Varying a minibinder against a UTRA domain-containing protein

The target was a UTRA domain-containing protein from Propionibacteriales, possibly a single domain of it, and the binder was a 64-residue minibinder. All structures and binding outcomes here were computed, not measured.

Target sequence: MIPSSWLPSYRADDLELIGYLAPAEPGADGEQVVPMTLLGTPLGAPMSVPAAEQVLEEVGLSYLAERWLLRHDDGPLAGQEQQVVVVEVTPESAVLSTADFALVVGSSRLGEPLRVELPTDRLRPLPR

Starting design: NMKEYHFLAFVRRPGELPRVYVVFVRVESDDDDATVARYKREIAARLKDGPDVTVPVVFVFVDN

Predicted complex (target, then binder):
Amino acid sequence: MIPSSWLPSYRADDLELIGYLAPAEPGADGEQVVPMTLLGTPLGAPMSVPAAEQVLEEVGLSYLAERWLLRHDDGPLAGQEQQVVVVEVTPESAVLSTADFALVVGSSRLGEPLRVELPTDRLRPLPR
Amino acid sequence: NMKEYHFLAFVRRPGELPRVYVVFVRVESDDDDATVARYKREIAARLKDGPDVTVPVVFVFVDN
């Protein structure tokens, strides 16, 4: 579950949710936050609220369409990483698939569904 | 000429943060704007599962 203390941040143009501002220790110039993706991953060190909002605006949401590596911490694949794509994101969890395809209109979903609770440190991007 | 169109769909219910879906459409297309407009409508219609649900759809990018 994304913590309730993390403030949702919205894109100015269309008001869609683009991430969260996680509170950090106050700095010399006041309030500090960490910009967080919709997966609850940090996008930098603590910074001012306007700077964090700018980071989220610049990063956008295209990272959700990238391929990722999921770290397995238990079970038969423990200690291994598995290539996945993101299918669904809610504040509680992300649903991933081992196929190259996310939810596809007009075609069947491929691969095994996997669920991870958010925020997570088990996902790292695999660049295109 | 097959292309891969990538969208995000935000399924909004009253009083909740959106549920975000990553949607991939692979189709033959020679008009990106028309294809994007078509699938925005089709994705929203498919994901709308109630009268109070709204589904904004954002186009992300297209791969050739």

The starting design laid its second strand alongside a target strand, with binder V20 and V22 making backbone hydrogen bonds to target V89 and V87. Binder L8, F10, V60 and F61 rested against a short target helix spanning L61 to A65, while binder V23, F24 and V25 met the hydrophobic target loop from F101 to V105. Salt bridges joined binder R12 to target E16 and binder R19 to target E88.

In each round, a script made one replacement in the incumbent, the best binder so far. Only replacements predicted to improve on it were carried forward.

1. R46F put an aromatic ring in the binder's first helix, where arginine had grazed target V104, V105 and G106. Swapped into the incumbent, it did not alter predicted binding. The phenylalanine found no lasting contact, which suggested that the arginine's light touch had contributed little.

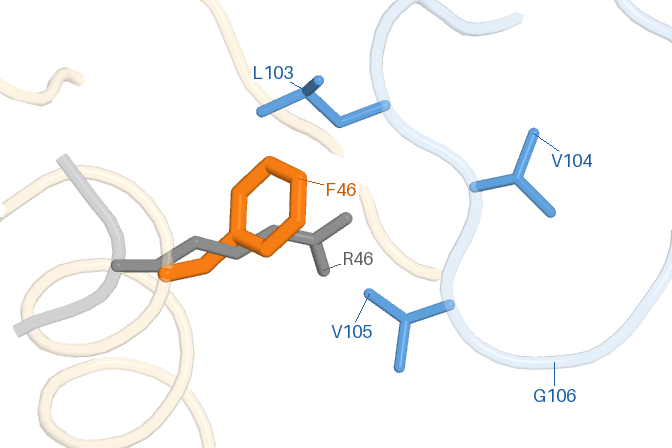
Binder R46F, with the old side chain in gray, the new one in orange and target L103, V104, V105 and G106 in blue. Each close-up shows one of several predicted models, with close polar atoms joined by dashes; the text goes by what most predictions agree on, which may be fewer bonds.

2. Y21V shortened a second-strand residue that had leaned on target E88 and hydrogen-bonded to it. Predicted binding was enhanced, and the variant became the incumbent. Valine only brushed target V87 and E88, so the contacts did not explain the gain. Its preference for strand conformations may have steadied the segment that paired with the target.

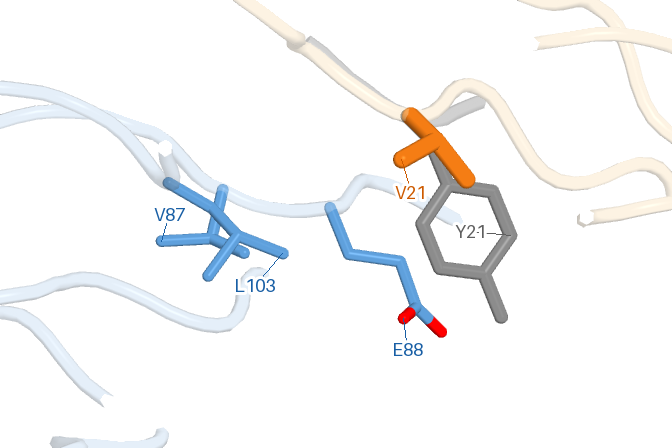
Binder Y21V with target V87, E88 and L103.

3. P18V replaced the loop proline just before the second strand, which had rested on target P91. The variant's predicted affinity came out far behind the incumbent's. Valine made only glancing contact with target L17, V89, T90 and P91, although binder H6 and R46 gained contacts with target A65 and G106. Proline restricts the backbone and may have held this loop in a shape that fitted.

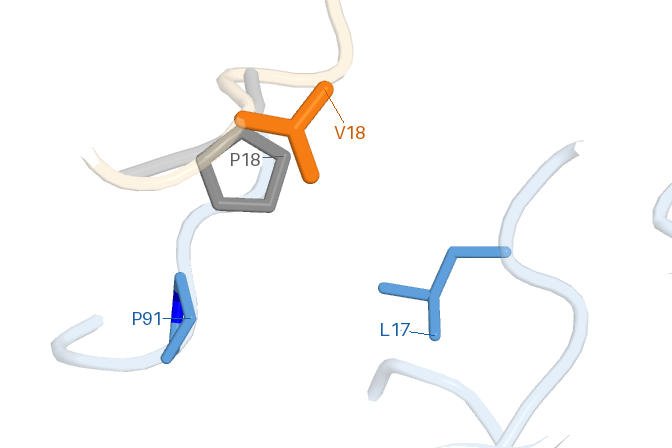
Binder P18V with target L17 and P91.

4. R26E reversed the charge of a second-strand residue that had lain against target F101. Modelled binding was on par with that of the incumbent, so arginine stayed. Glutamate made no consistent contact, implying that this design could spare the interaction with the target's ring.

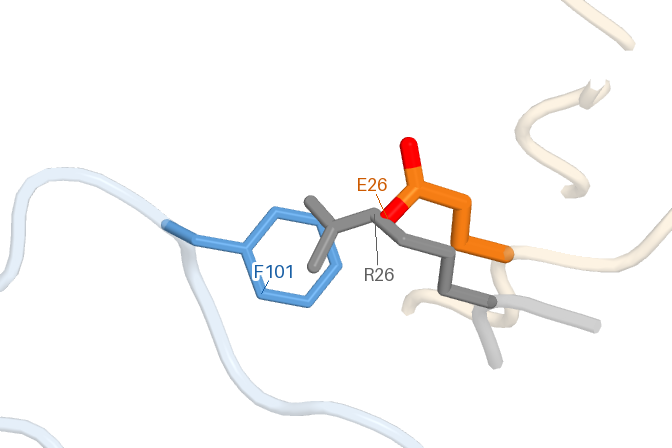
Binder R26E beside target F101.

5. V20I slightly enlarged a second-strand residue whose backbone was hydrogen-bonded to target V89. Computationally, the variant bound comparably to the incumbent and was set aside. The backbone bond persisted, while binder L17 lost contact with target M1. Both side chains are beta-branched and suit strands, which probably made the exchange easy.

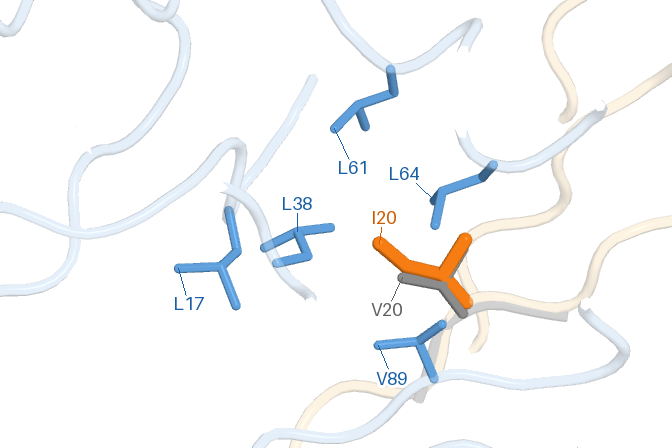
Binder V20I among target L17, L38, L61, L64 and V89.

6. P18I returned to the loop proline that sat against target P91. Introduced into the incumbent, it impaired predicted binding. Isoleucine skimmed the same target residues as valine had. Elsewhere, binder F24 lost target F101, while binder H6 and P56 picked up target A65 and E16. Both replacements at this position pointed to a need for proline's shape, which hydrophobic bulk did not supply.

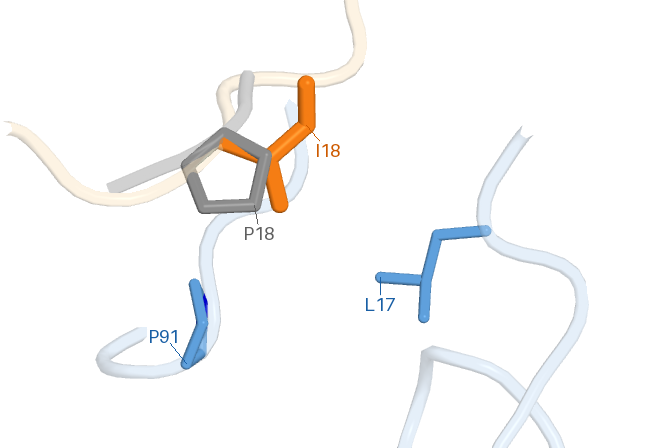
Binder P18I with target L17 and P91.

7. F61R placed a positive charge on the third strand, where phenylalanine had touched target A65. The replacement strengthened predicted binding and was carried forward. Arginine hydrogen-bonded to the backbone of target A65 and formed a salt bridge with target E66, despite the like charge of target R128 nearby. Binder E4 also paired with target R67, and binder H6 settled against target A65. Polar partners seemed to suit this end of the helix better than a ring did.

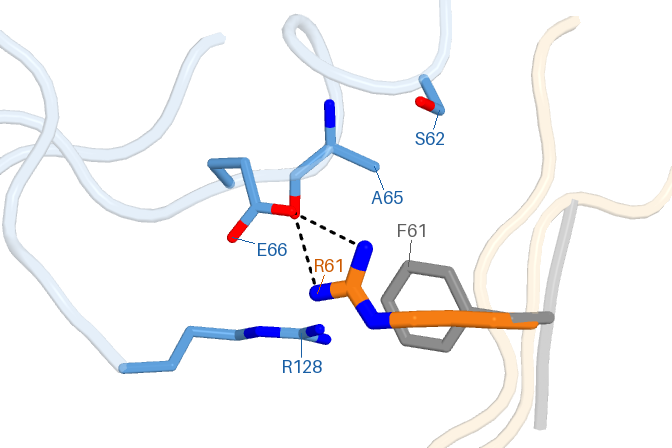
Binder F61R with target S62, A65, E66 and R128.

8. F10Y added a hydroxyl to a first-strand ring that had nestled against target E16 and L61. Set against the incumbent, its computed affinity came out behind. Tyrosine kept target E16 but left L61 for target L17, hydrogen-bonding to its backbone. Contacts in the binder's loop shifted, and binder V22 lost target A65. The new bond apparently did not repay the lost packing against the helix.

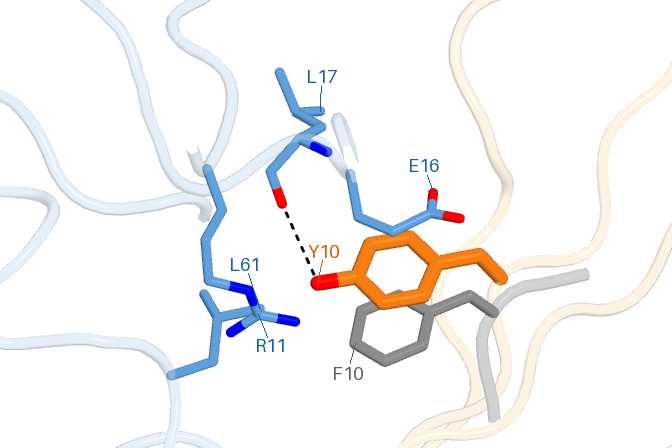
Binder F10Y with target R11, E16, L17 and L61.

9. R12M removed the charge from a loop residue that had formed a salt bridge with target E16. Predicted binding was worse than that of the incumbent. Methionine held no stable contact, and binder P18 slid from target P91 to target L17. A long but neutral side chain could not replace the charge pair, the likely source of the loss.

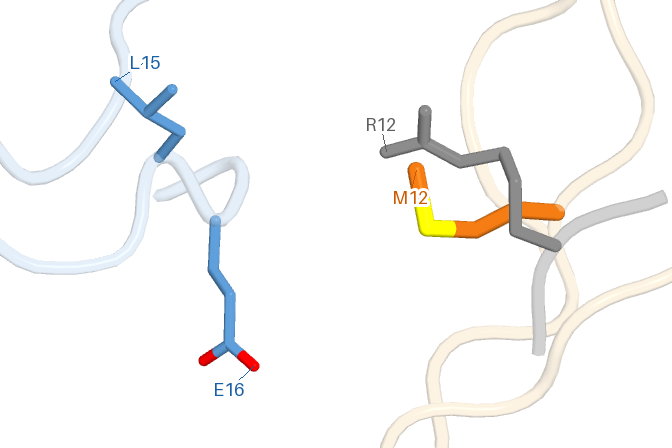
Binder R12M near target L15 and E16.

10. V25L lengthened a second-strand residue that had just reached target L103 and V105. In the calculations, this binder performed comparably to the incumbent, and valine remained. Leucine sat more fully against target V105, but a little extra hydrophobic contact there seemed to count for little.

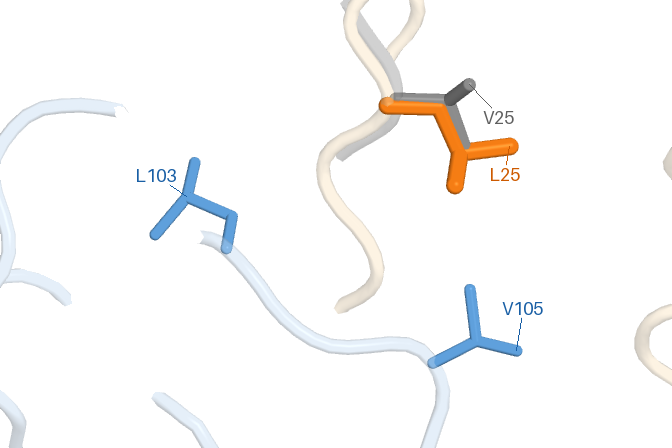
Binder V25L with target L103 and V105.

11. R19N replaced a second-strand arginine that had stretched across target E88 and T90 and formed a salt bridge with E88. Placed in the incumbent, it weakened predicted binding. Asparagine still touched T90 and hydrogen-bonded to E88, but binder E4 lost its bridge to target R67 and binder P18 left target P91. A neutral hydrogen bond was probably a poor substitute for arginine's charge and reach.

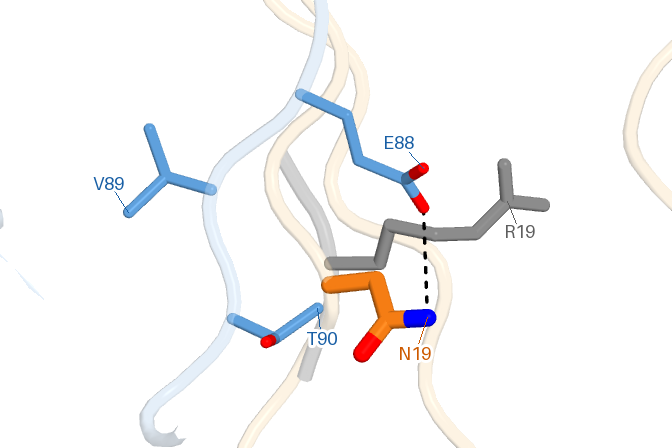
Binder R19N with target E88, V89 and T90.

12. V20I was tried again, now with binder R61 present, at the strand position paired with target V89. Predicted binding was unaffected, and the incumbent stood. Isoleucine preserved the backbone hydrogen bond, again suggesting room for an extra carbon but no reward for it.

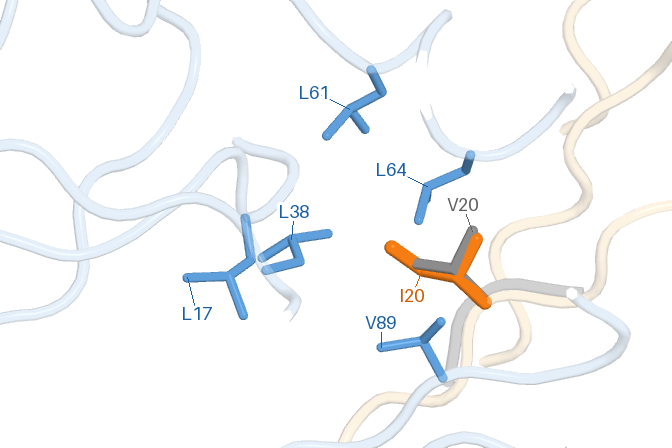
Binder V20I with target L17, L38, L61, L64 and V89.

13. V20H put a polar ring at the same position, in place of the valine backbone-bonded to target V89. Its modelled affinity fell behind the incumbent's. Histidine kept that bond, touched target L17 and L38, and hydrogen-bonded to the backbone of target L17, while binder L17 lost target M1. Burying a polar ring among leucines may have cost more than the added contacts returned.

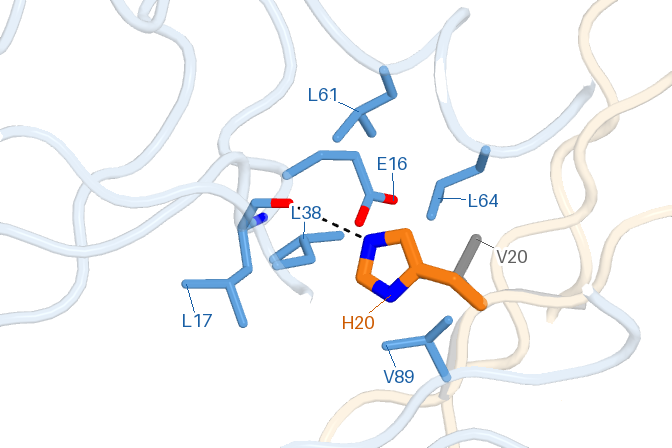
Binder V20H among target E16, L17, L38, L61, L64 and V89.

14. D63E lengthened an acidic third-strand residue that had formed a salt bridge with target R128. Computed binding was better than that of the incumbent, and the replacement was kept. Glutamate retained the bridge, and binder R61 gained a hydrogen bond to the backbone of target S62. The longer reach may have let the neighboring charged side chains settle more comfortably.

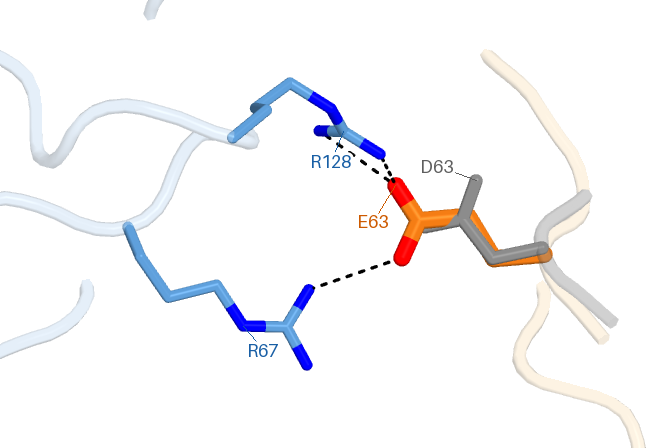
Binder D63E with target R67 and R128.

15. R26E was revisited in a design where this second-strand arginine only grazed target F101 and A102. Computationally, the variant bound unfavorably compared with the incumbent. Glutamate lay against target F101 and L103, so lost contact did not explain the result. The same replacement had been neutral before F61R and D63E, suggesting that its effect depended on the rest of the binder.

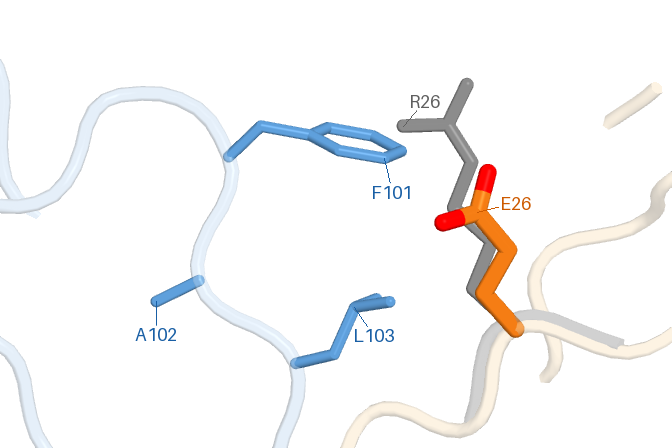
Binder R26E with target F101, A102 and L103.

16. R61M replaced the third-strand arginine that had paired with target E66 and hydrogen-bonded to the backbone of target S62 and A65. Swapped into the incumbent, it severely impaired predicted binding. Methionine made no sustained contact, although binder H6 gained a hydrogen bond to the backbone of target A65. Together with round 7, this argued that the site favored arginine's charged, hydrogen-bonding tip over a hydrophobic group.

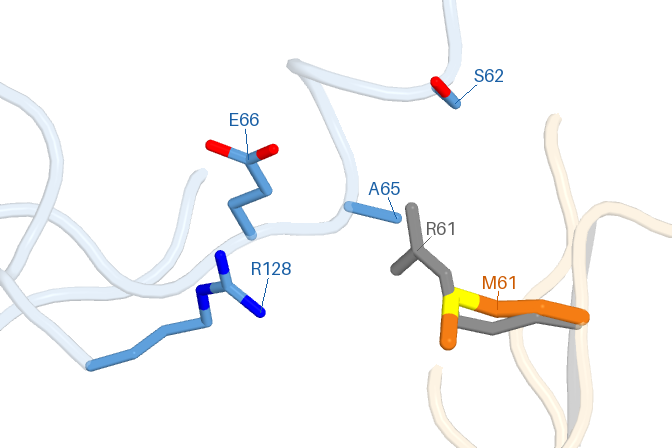
Binder R61M with target S62, A65, E66 and R128.

17. H6D introduced an acid on the first strand, where histidine had rested against target A65. Modelled binding was essentially unchanged, so histidine stayed. Aspartate kept that contact, and target R128 gained a salt bridge with binder E4 and closer contact with binder E63. However, binder R61 lost its hydrogen bond to target A65, and the gains and loss may have cancelled.

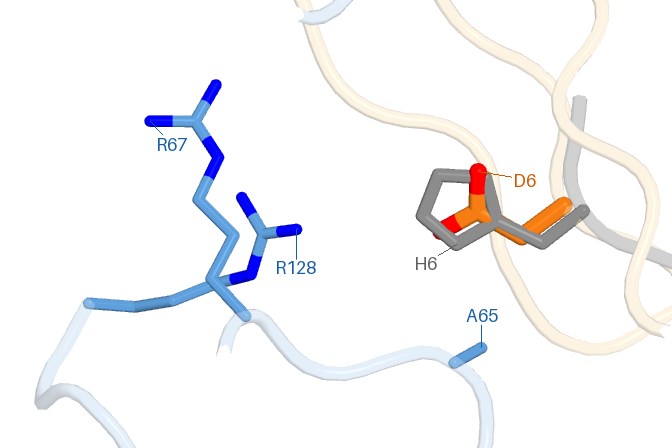
Binder H6D with target A65, R67 and R128.

18. E4W put a large aromatic group in place of a first-strand glutamate that had formed a salt bridge with target R67. The variant's predicted affinity trailed the incumbent's. Tryptophan leaned on target F101 instead, a hydrophobic contact that seemed to be worth less than the charge pair.

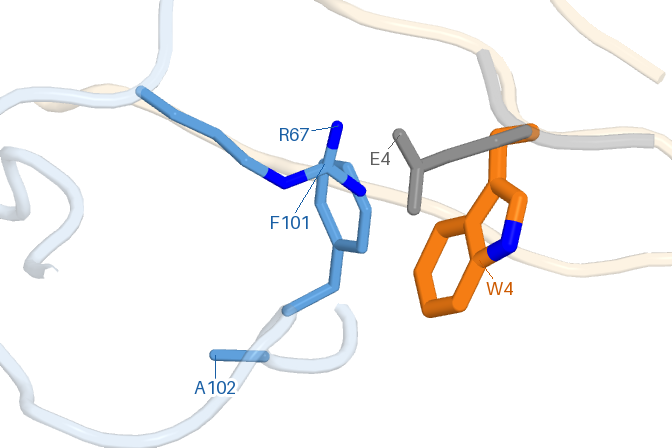
Binder E4W with target R67, F101 and A102.

19. V58E added a charge on the third strand, where valine had made no regular contact with the target. Predicted binding was better than that of the incumbent, and the variant took its place. Glutamate formed a salt bridge with target R11, and binder V23 gained contact with target V104. The new attraction presumably outweighed repulsion from nearby target D14.

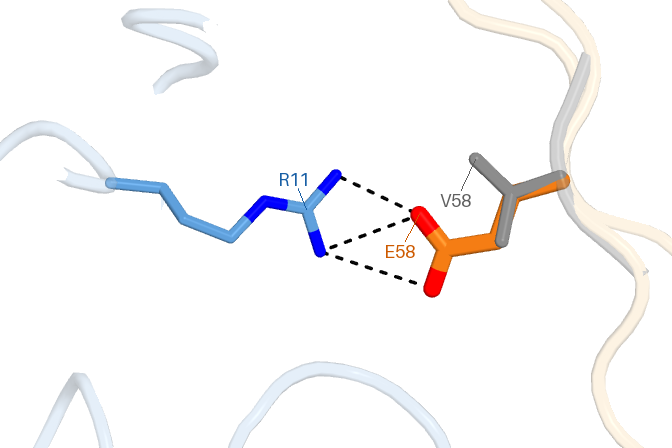
Binder V58E beside target R11.

The best design of the series carried Y21V, V58E, F61R and D63E. It was predicted to bind far better than the start, and its interface was modelled with confidence.

Final design: NMKEYHFLAFVRRPGELPRVVVVFVRVESDDDDATVARYKREIAARLKDGPDVTVPVEFVRVEN

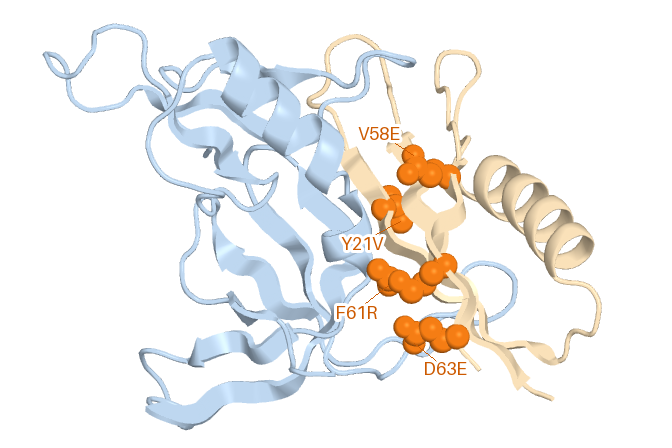
The whole final complex, with the target in pale blue, the binder in pale orange and the side chains that differ from the start as orange spheres.

Taken together, the predictions favored a binder that paired backbones with the target's strand through V20 and V22 and covered the neighboring hydrophobic surface with L8, F10, V22 and F24. Binder positions 8, 22 and 24 were never varied, so their role rested on modelled contacts alone. Position 20 accepted valine or isoleucine, position 21 preferred valine to tyrosine, and position 10 preferred phenylalanine to tyrosine. Proline was the best residue tried at position 18.

Around that center, the predictions favored complementary charges: arginines at binder positions 12, 19 and 61 facing target E16, E88 and E66, and glutamates at binder positions 4 and 58 facing target R67 and R11. Glutamate was also preferred to aspartate at binder position 63, although its bridge to target R128 was not among the final model's contacts.

The changes to avoid, according to these predictions, were replacing binder P18 with a branched side chain, removing the binder's paired charges (R61 above all), adding polar groups at positions 10 and 20, and reversing the charge at position 26 in the later design. Extra contact alone was a poor guide, since several variants gained hydrogen bonds or hydrophobic contacts and were still predicted to bind less well.